# Reading the interface of a minibinder against a DUF2441 protein

The binder covers a patch of a DUF2441 domain-containing protein from Enterobacterales, made mostly of a helical, largely hydrophobic stretch and the loops around it. The 77-residue minibinder meets this surface with its second and third helices, the loop between them and its tail.

Target sequence: MTAREFKFYHADRLGTLSESMQVSEQGELSRFGLFYTPAFNIPNPIDNLEGAARREYLLEVIRQQKFPNQPSRLSCMFGANSILEAECFAKSIVPTPKGSVRIFEIYASSFVTLDSTWLDYRMDDMPTKINYYEQYWWAGISNSAPTVGERKPPTLEVLMRLPVRTGNIVSVVDLI

Starting binder: MSKEEFIEAVREIAKEYGLSEEEFEKLLDVLLSMLSGEDGKLNVDKFSDEFLKKFLDSLKEILEKMKSDGSASFLKN

This is the structural model for those sequences.
Amino acid sequence: MTAREFKFYHADRLGTLSESMQVSEQGELSRFGLFYTPAFNIPNPIDNLEGAARREYLLEVIRQQKFPNQPSRLSCMFGANSILEAECFAKSIVPTPKGSVRIFEIYASSFVTLDSTWLDYRMDDMPTKINYYEQYWWAGISNSAPTVGERKPPTLEVLMRLPVRTGNIVSVVDLI
Amino acid sequence: MSKEEFIEAVREIAKEYGLSEEEFEKLLDVLLSMLSGEDGKLNVDKFSDEFLKKFLDSLKEILEKMKSDGSASFLKN
Repeated sequence: MTAREFKFYHADRLGTLSESMQVSEQGELSRFGLFYTPAFNIPNPIDNLEGAARREYLLEVIRQQKFPNQPSRLSCMFGANSILEAECFAKSIVPTPKGSVRIFEIYASSFVTLDSTWLDYRMDDMPTKINYYEQYWWAGISNSAPTVGERKPPTLEVLMRLPVRTGNIVSVVDLI
Repeated sequence: MSKEEFIEAVREIAKEYGLSEEEFEKLLDVLLSMLSGEDGKLNVDKFSDEFLKKFLDSLKEILEKMKSDGSASFLKN
């Protein structure tokens, strides 16, 4: 009996995927993890990284310390539950991707669903940021009245453990 | 290393691996988003030349591995 597969949708930001391929870990890392982890070789990464690399570093430190049974973002493919949600993600990418972004069907056997809104609150207060990242790993739904910042609705993302299979391209989002 | 020098180094790497202009621009956008501050600006003064050179070497290694194991369709040619 084969493991049950579930269908999700992925916005191929880098344009590296093709239909009907298997996507596997390399050295326990996804493509996302392969591209991000070289930045972590800076001395004192929490102090010296910025932006997305700093966020990913801090998320992984918290996961390893407090949530070791959750899959690492650096080892997963990200997905959405619908084509529309994947298209919305593609339109929200900053900086806006040049050209088009293809939306793929992805078949996965193992995954978790987490609320990425916890990661998008802007604040300088490190204890609050850590608390919000812990809520993400706890799989909490974002608070409609957060401690700091404006209320934001949940945005669910799927972390799919590798390997996964791509299916068809089901949409193309044309961006400039 | 200036921002312009970093961008040109990434462009040279992309040429080496046969990336189209669109593929280069997508790669560059991801790399800049990793290293840019919350204001969206790459502050090259924060990063040493040694760090940036090692970062670029790692990018080449990633592209080489993806090409050799066939894990990226645009690198198979």

All structures and changes in binding here are computed, and none is measured. Each variant is built on and compared with the incumbent, the best design so far. Substitutions are always in the binder.

## 1. Lys26→Arg

The predicted affinity conferred by Lys26→Arg exceeds that of the starting design. Both side chains hydrogen-bond from helix 2 to the backbone of target Ser100, while binder Glu22 loses its own bond there. Arginine's guanidinium may suit that backbone, but the contacts show no clear gain. This variant becomes the incumbent.

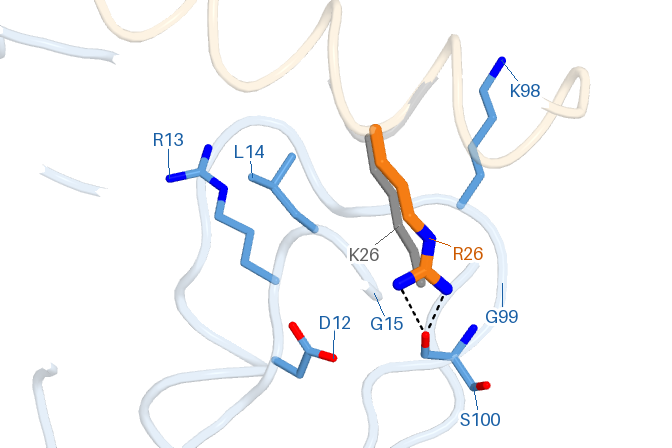
Lys26→Arg near target Lys98, Gly99 and Ser100, with the old side chain gray, the new one orange and target residues blue. The close-ups each come from a single predicted structure, whose polar contacts are dashed; only those that persist from model to model count as bonds in the text.

## 2. Ser58→Tyr, Lys65→Leu, Ser71→Trp

Under these substitutions, predicted affinity moves sharply downward, and the binder cannot be placed reliably. In the incumbent, Ser58 touches target Pro38, Lys65 lies against target Gln26, and the backbone of Ser71 hydrogen-bonds to target Arg31. Large rings replacing small serines could crowd the interface, though no single culprit is identifiable.

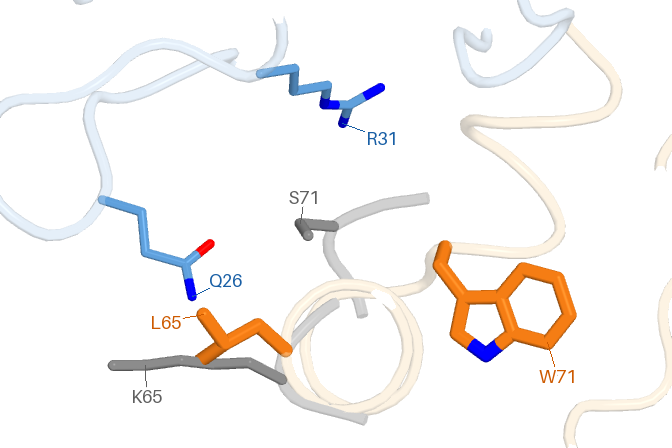
Ser71→Trp and Lys65→Leu, laid onto the earlier pose, with target Gln26 and Arg31.

## 3. Ser33→Tyr, Glu38→Leu

Introduced together, these are predicted to impair binding. Tyr33 rests on target Ala52, Val94 and Pro95, which serine only grazed. However, Leu38 lacks the backbone hydrogen bond that Glu38 made to target Arg122, and binder Ala72 leaves target Thr16. The added packing may not repay those losses.

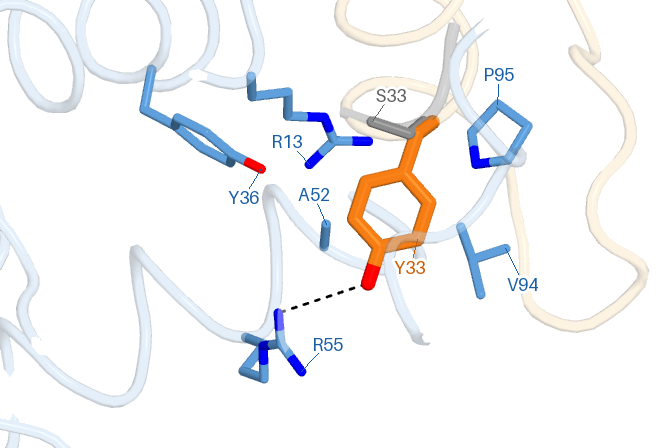
Ser33→Tyr with target Ala52, Val94 and Pro95.

## 4. Arg26→Lys, Val30→Met

Against the incumbent, this pair is predicted to make a better binder. The restored Lys26 keeps the bond to target Ser100 and touches target Leu14. Met30 retains valine's contacts with target Arg13 and Leu14 and also reaches target Phe35.

This new incumbent differs from the start only by Met30, so that substitution accounts for its lead over the start. A longer, flexible hydrophobic chain probably fills the space beside the aromatic ring better.

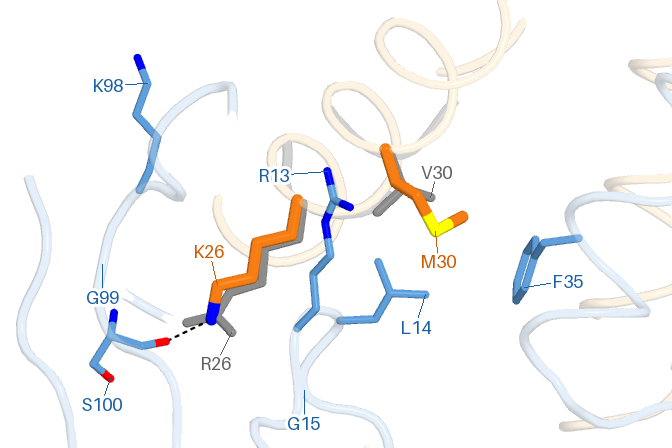
Arg26→Lys and Val30→Met with target Arg13, Leu14, Phe35 and Ser100.

## 5. Glu22→Arg, Lys46→Glu, Met66→His

Carrying these, the binder is expected to attach far less firmly, and its position becomes uncertain. Glu22 was peripheral, but Lys46 formed a salt bridge with target Glu50, which a glutamate would likely repel. Met66 nestled against target Thr16, Arg31 and Phe35, where a polar, less flexible histidine may fit badly.

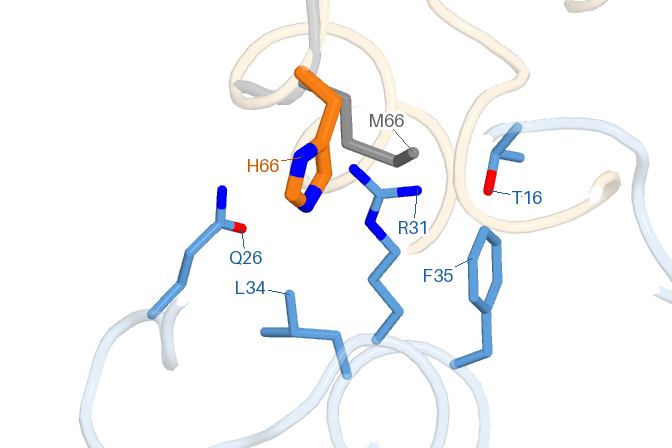
Met66→His, laid onto the earlier pose, with target Thr16, Arg31 and Phe35.

## 6. Met30→Ala, Phe55→Asn

The predicted affinity conferred by this pair trails the incumbent's by a wide margin, with no dependable docking. Alanine is too short to replace Met30 against target Arg13, Leu14 and Phe35, and asparagine removes the ring covering target Pro38 and Ala39. Both strip away hydrophobic surface, which plausibly explains the result.

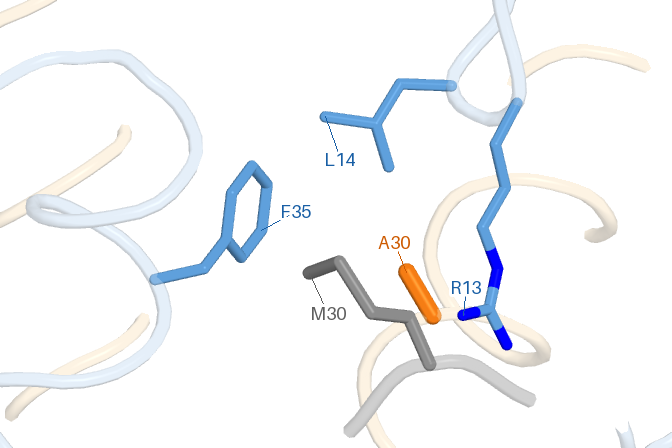
Met30→Ala with target Arg13, Leu14 and Phe35.

## 7. Phe51→Met, Asp69→Val

Under these substitutions, computed affinity falls steeply, and no convincing complex emerges. Phe51 lay against target Ala39, Asn41 and Ile42, and methionine may be a poor replacement for its flat ring. Valine cannot reproduce the hydrogen bond from Asp69 to target Gln26. Either loss could be responsible.

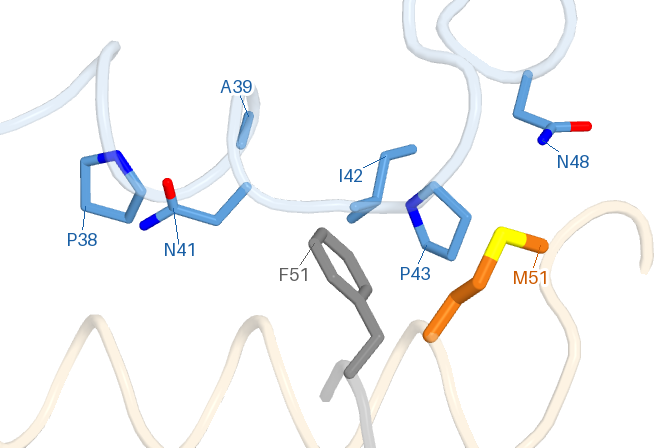
Phe51→Met with target Ala39, Asn41 and Ile42.

## 8. Asp29→Glu, Gly37→Ala, Phe47→Ala

In this binder, the trio is predicted to impair binding severely. Glu29 trades aspartate's contact with target Pro95 for Pro97 and Lys98, hydrogen-bonding to the latter's backbone, and binder Ser33 gains a bond to target Arg13.

The connecting loop, meanwhile, loses ground. Ala37 touches target Glu50 without glycine's backbone hydrogen bond, Ala47 cannot reach target Ile42, and binder Lys46 leaves target Asn48. Loosening this loop probably outweighs the gains.

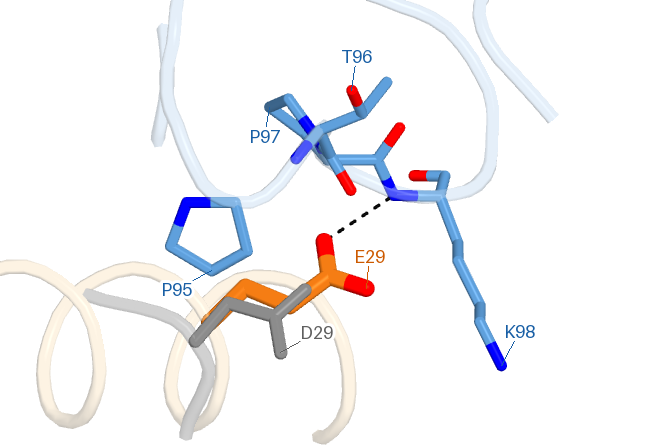
Asp29→Glu with target Pro95, Pro97 and Lys98.

## 9. Met30→Val, Asp49→Asn, Lys67→Ala

Against the incumbent, these are predicted to leave a much poorer binder. Val30 keeps target Arg13 and Leu14 but no longer reaches Phe35, and binder Ser73 loses its backbone pairing with target Thr16. The drop is consistent with variant 4. Positions 49 and 67 make no persistent target contact before or after, although they could affect helix 3 itself.

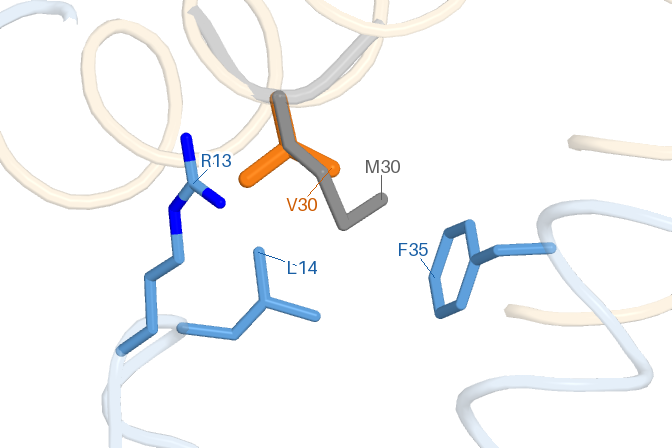
Met30→Val with target Arg13, Leu14 and Phe35.

## 10. Glu22→Gln, Phe47→Tyr, Phe51→Tyr

Carrying these, the binder is expected to attach more firmly. Both tyrosines preserve the phenylalanines' packing, Tyr47 on target Ile42 and Tyr51 on target Ala39, Asn41 and Ile42. Tyr47 adds a hydrogen bond to the backbone of target Glu50, and Tyr51 to that of Ala39. Gln22 settles against target Lys98, which glutamate only brushed.

Hydroxyls that find backbone partners while the rings stay seated are a plausible explanation, but no substitution is isolated. All three pass into the new incumbent.

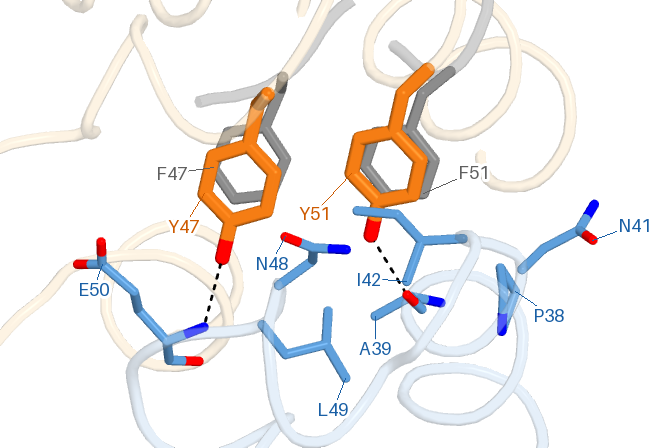
Phe47→Tyr and Phe51→Tyr with target Ala39, Asn41, Ile42 and Glu50.

## 11. Met34→Gln, Lys46→Met, Lys65→Arg

The predicted affinity conferred by this set falls far short of the incumbent's, and the binding mode is unresolved. Binder Met34 lay on target Phe35 and Tyr36, an aromatic surface likely to disfavor a polar amide. Lys46 hydrogen-bonded to the backbone of target Asp47, which methionine's side chain cannot mimic. Lys65 only skimmed target Gln26.

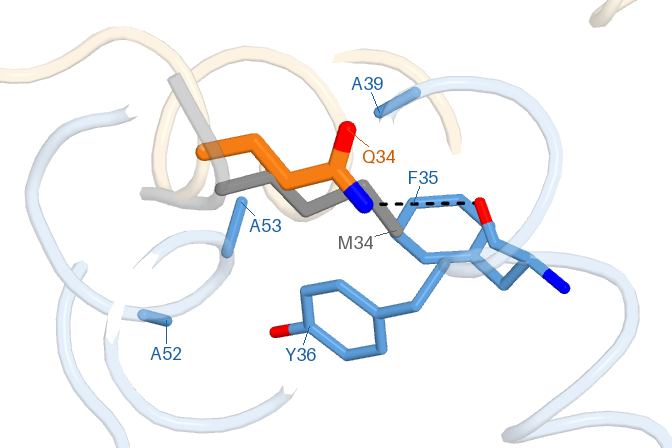
Met34→Gln with target Phe35, Tyr36, Ala52 and Ala53.

## 12. Gln22→Lys

Under Gln22→Lys, predicted affinity hardly moves. Lysine gives up glutamine's contact with target Lys98 and finds no lasting replacement, suggesting that this contact contributes little. Gln22 stays.

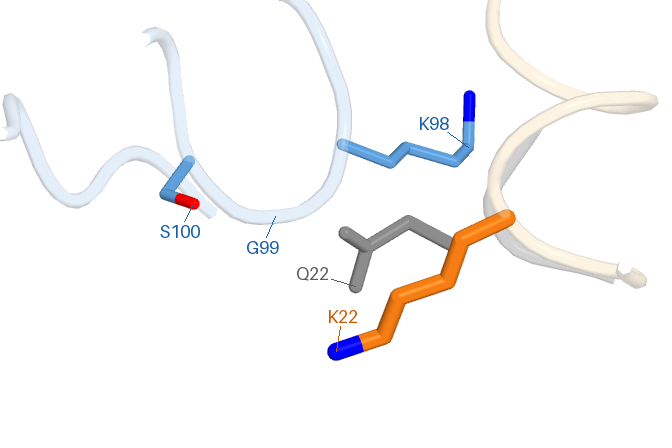
Gln22→Lys with target Lys98, Gly99 and Ser100.

## 13. Lys65→Gln

On its own, Lys65→Gln is predicted to impair binding. Both residues make only glancing contact with target Gln26, so the contacts do not explain it. Lysine's charge may matter at longer range or within helix 3, and Lys65 is retained.

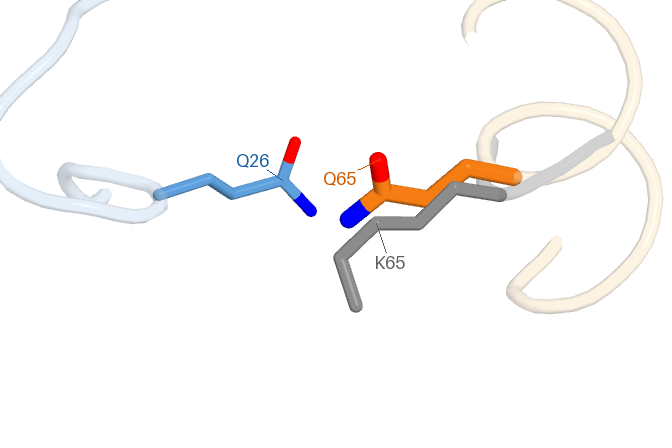
Lys65→Gln with target Gln26.

## 14. Gln22→Asn

Against the incumbent, Gln22→Asn is predicted to leave the binder essentially unchanged. The shorter amide swaps packing against target Lys98 for a hydrogen bond to its backbone. A bond at this edge apparently buys little, and Gln22 remains.

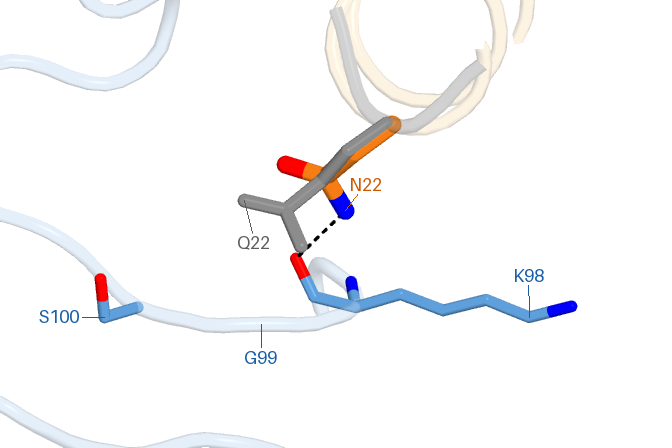
Gln22→Asn with target Lys98, Gly99 and Ser100.

## 15. Leu35→Gln

Carrying Leu35→Gln, the binder is expected to attach much less firmly. Leucine only grazes target Ala39 and Glu50, and glutamine holds no stable contact. Binder Ser33 loses its backbone bond with target Ala52 and gains a hydrogen bond to target Arg13. So large an effect from so light a contact suggests that leucine helps support the end of helix 2.

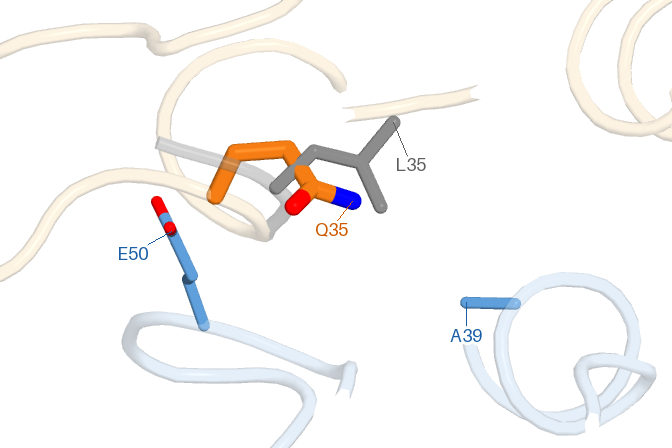
Leu35→Gln with target Ala39 and Glu50.

## 16. Leu35→Trp

The predicted affinity conferred by Leu35→Trp roughly equals the incumbent's. Tryptophan leans on target Ala39, while binder Glu25 leaves target Lys98 and binder Gly37 loses its bond to target Glu50. Ser33 switches partners just as in variant 15, so that switch alone is unlikely to explain glutamine's penalty. Hydrophobicity at position 35 fits both results better. Leu35 stays.

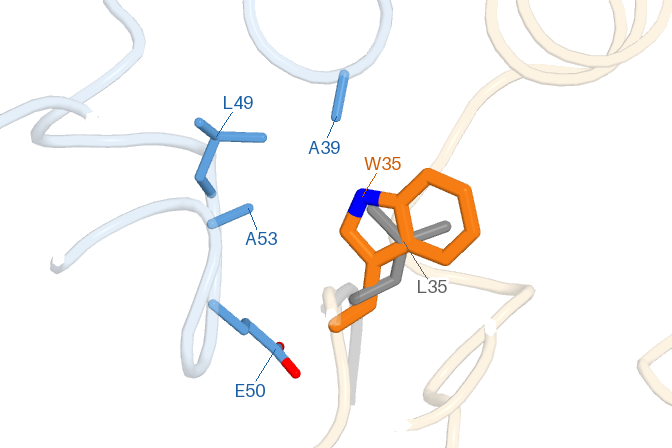
Leu35→Trp with target Ala39, Leu49, Glu50 and Ala53.

## What this target wants from a binder

The best design is variant 10, which differs from the start by Glu22→Gln, Val30→Met, Phe47→Tyr and Phe51→Tyr. Its interface is modelled with confidence, and it is predicted to bind far better than the start.

Final binder: MSKEEFIEAVREIAKEYGLSEQEFEKLLDMLLSMLSGEDGKLNVDKYSDEYLKKFLDSLKEILEKMKSDGSASFLKN

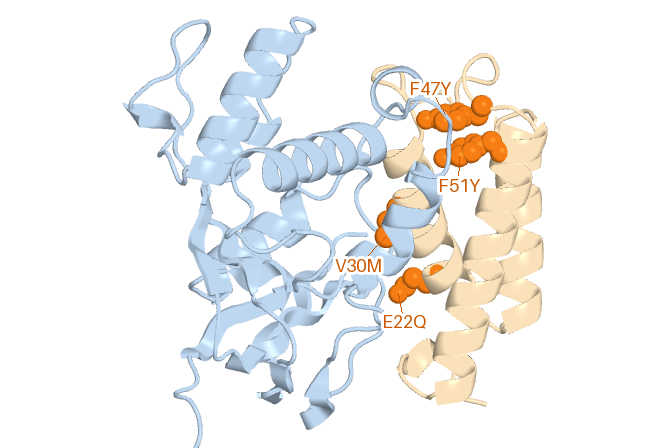
The final complex, target pale blue and binder pale orange, with side chains that differ from the start as orange spheres.

The predictions favor hydrophobic cover around target Phe35, supplied by binder Met30, Met34, Leu59, Ile62 and Met66. The evidence is clearest for a long side chain at position 30. Against target Pro38, Ala39 and Ile42, they favor aromatic rings at binder positions 47, 51 and 55, with tyrosines at 47 and 51 also able to bond to the target backbone.

The favored design also keeps its polar anchors: Lys26 to target Ser100, Gly37 and Lys46 around target Glu50, Glu38 to target Arg122, Asp69 to target Gln26, and Ser73 to target Gly15 and Thr16. Binder position 35 appears to need a sizeable hydrophobic residue, position 65 prefers lysine to glutamine, and position 22 accepts glutamine, lysine or asparagine.

The predictions argue against shrinking the hydrophobic contacts or making them polar, putting an acid at position 46, and placing bulky rings at 58 and 71. These warnings rest mostly on combined substitutions, so they are less certain for any one position.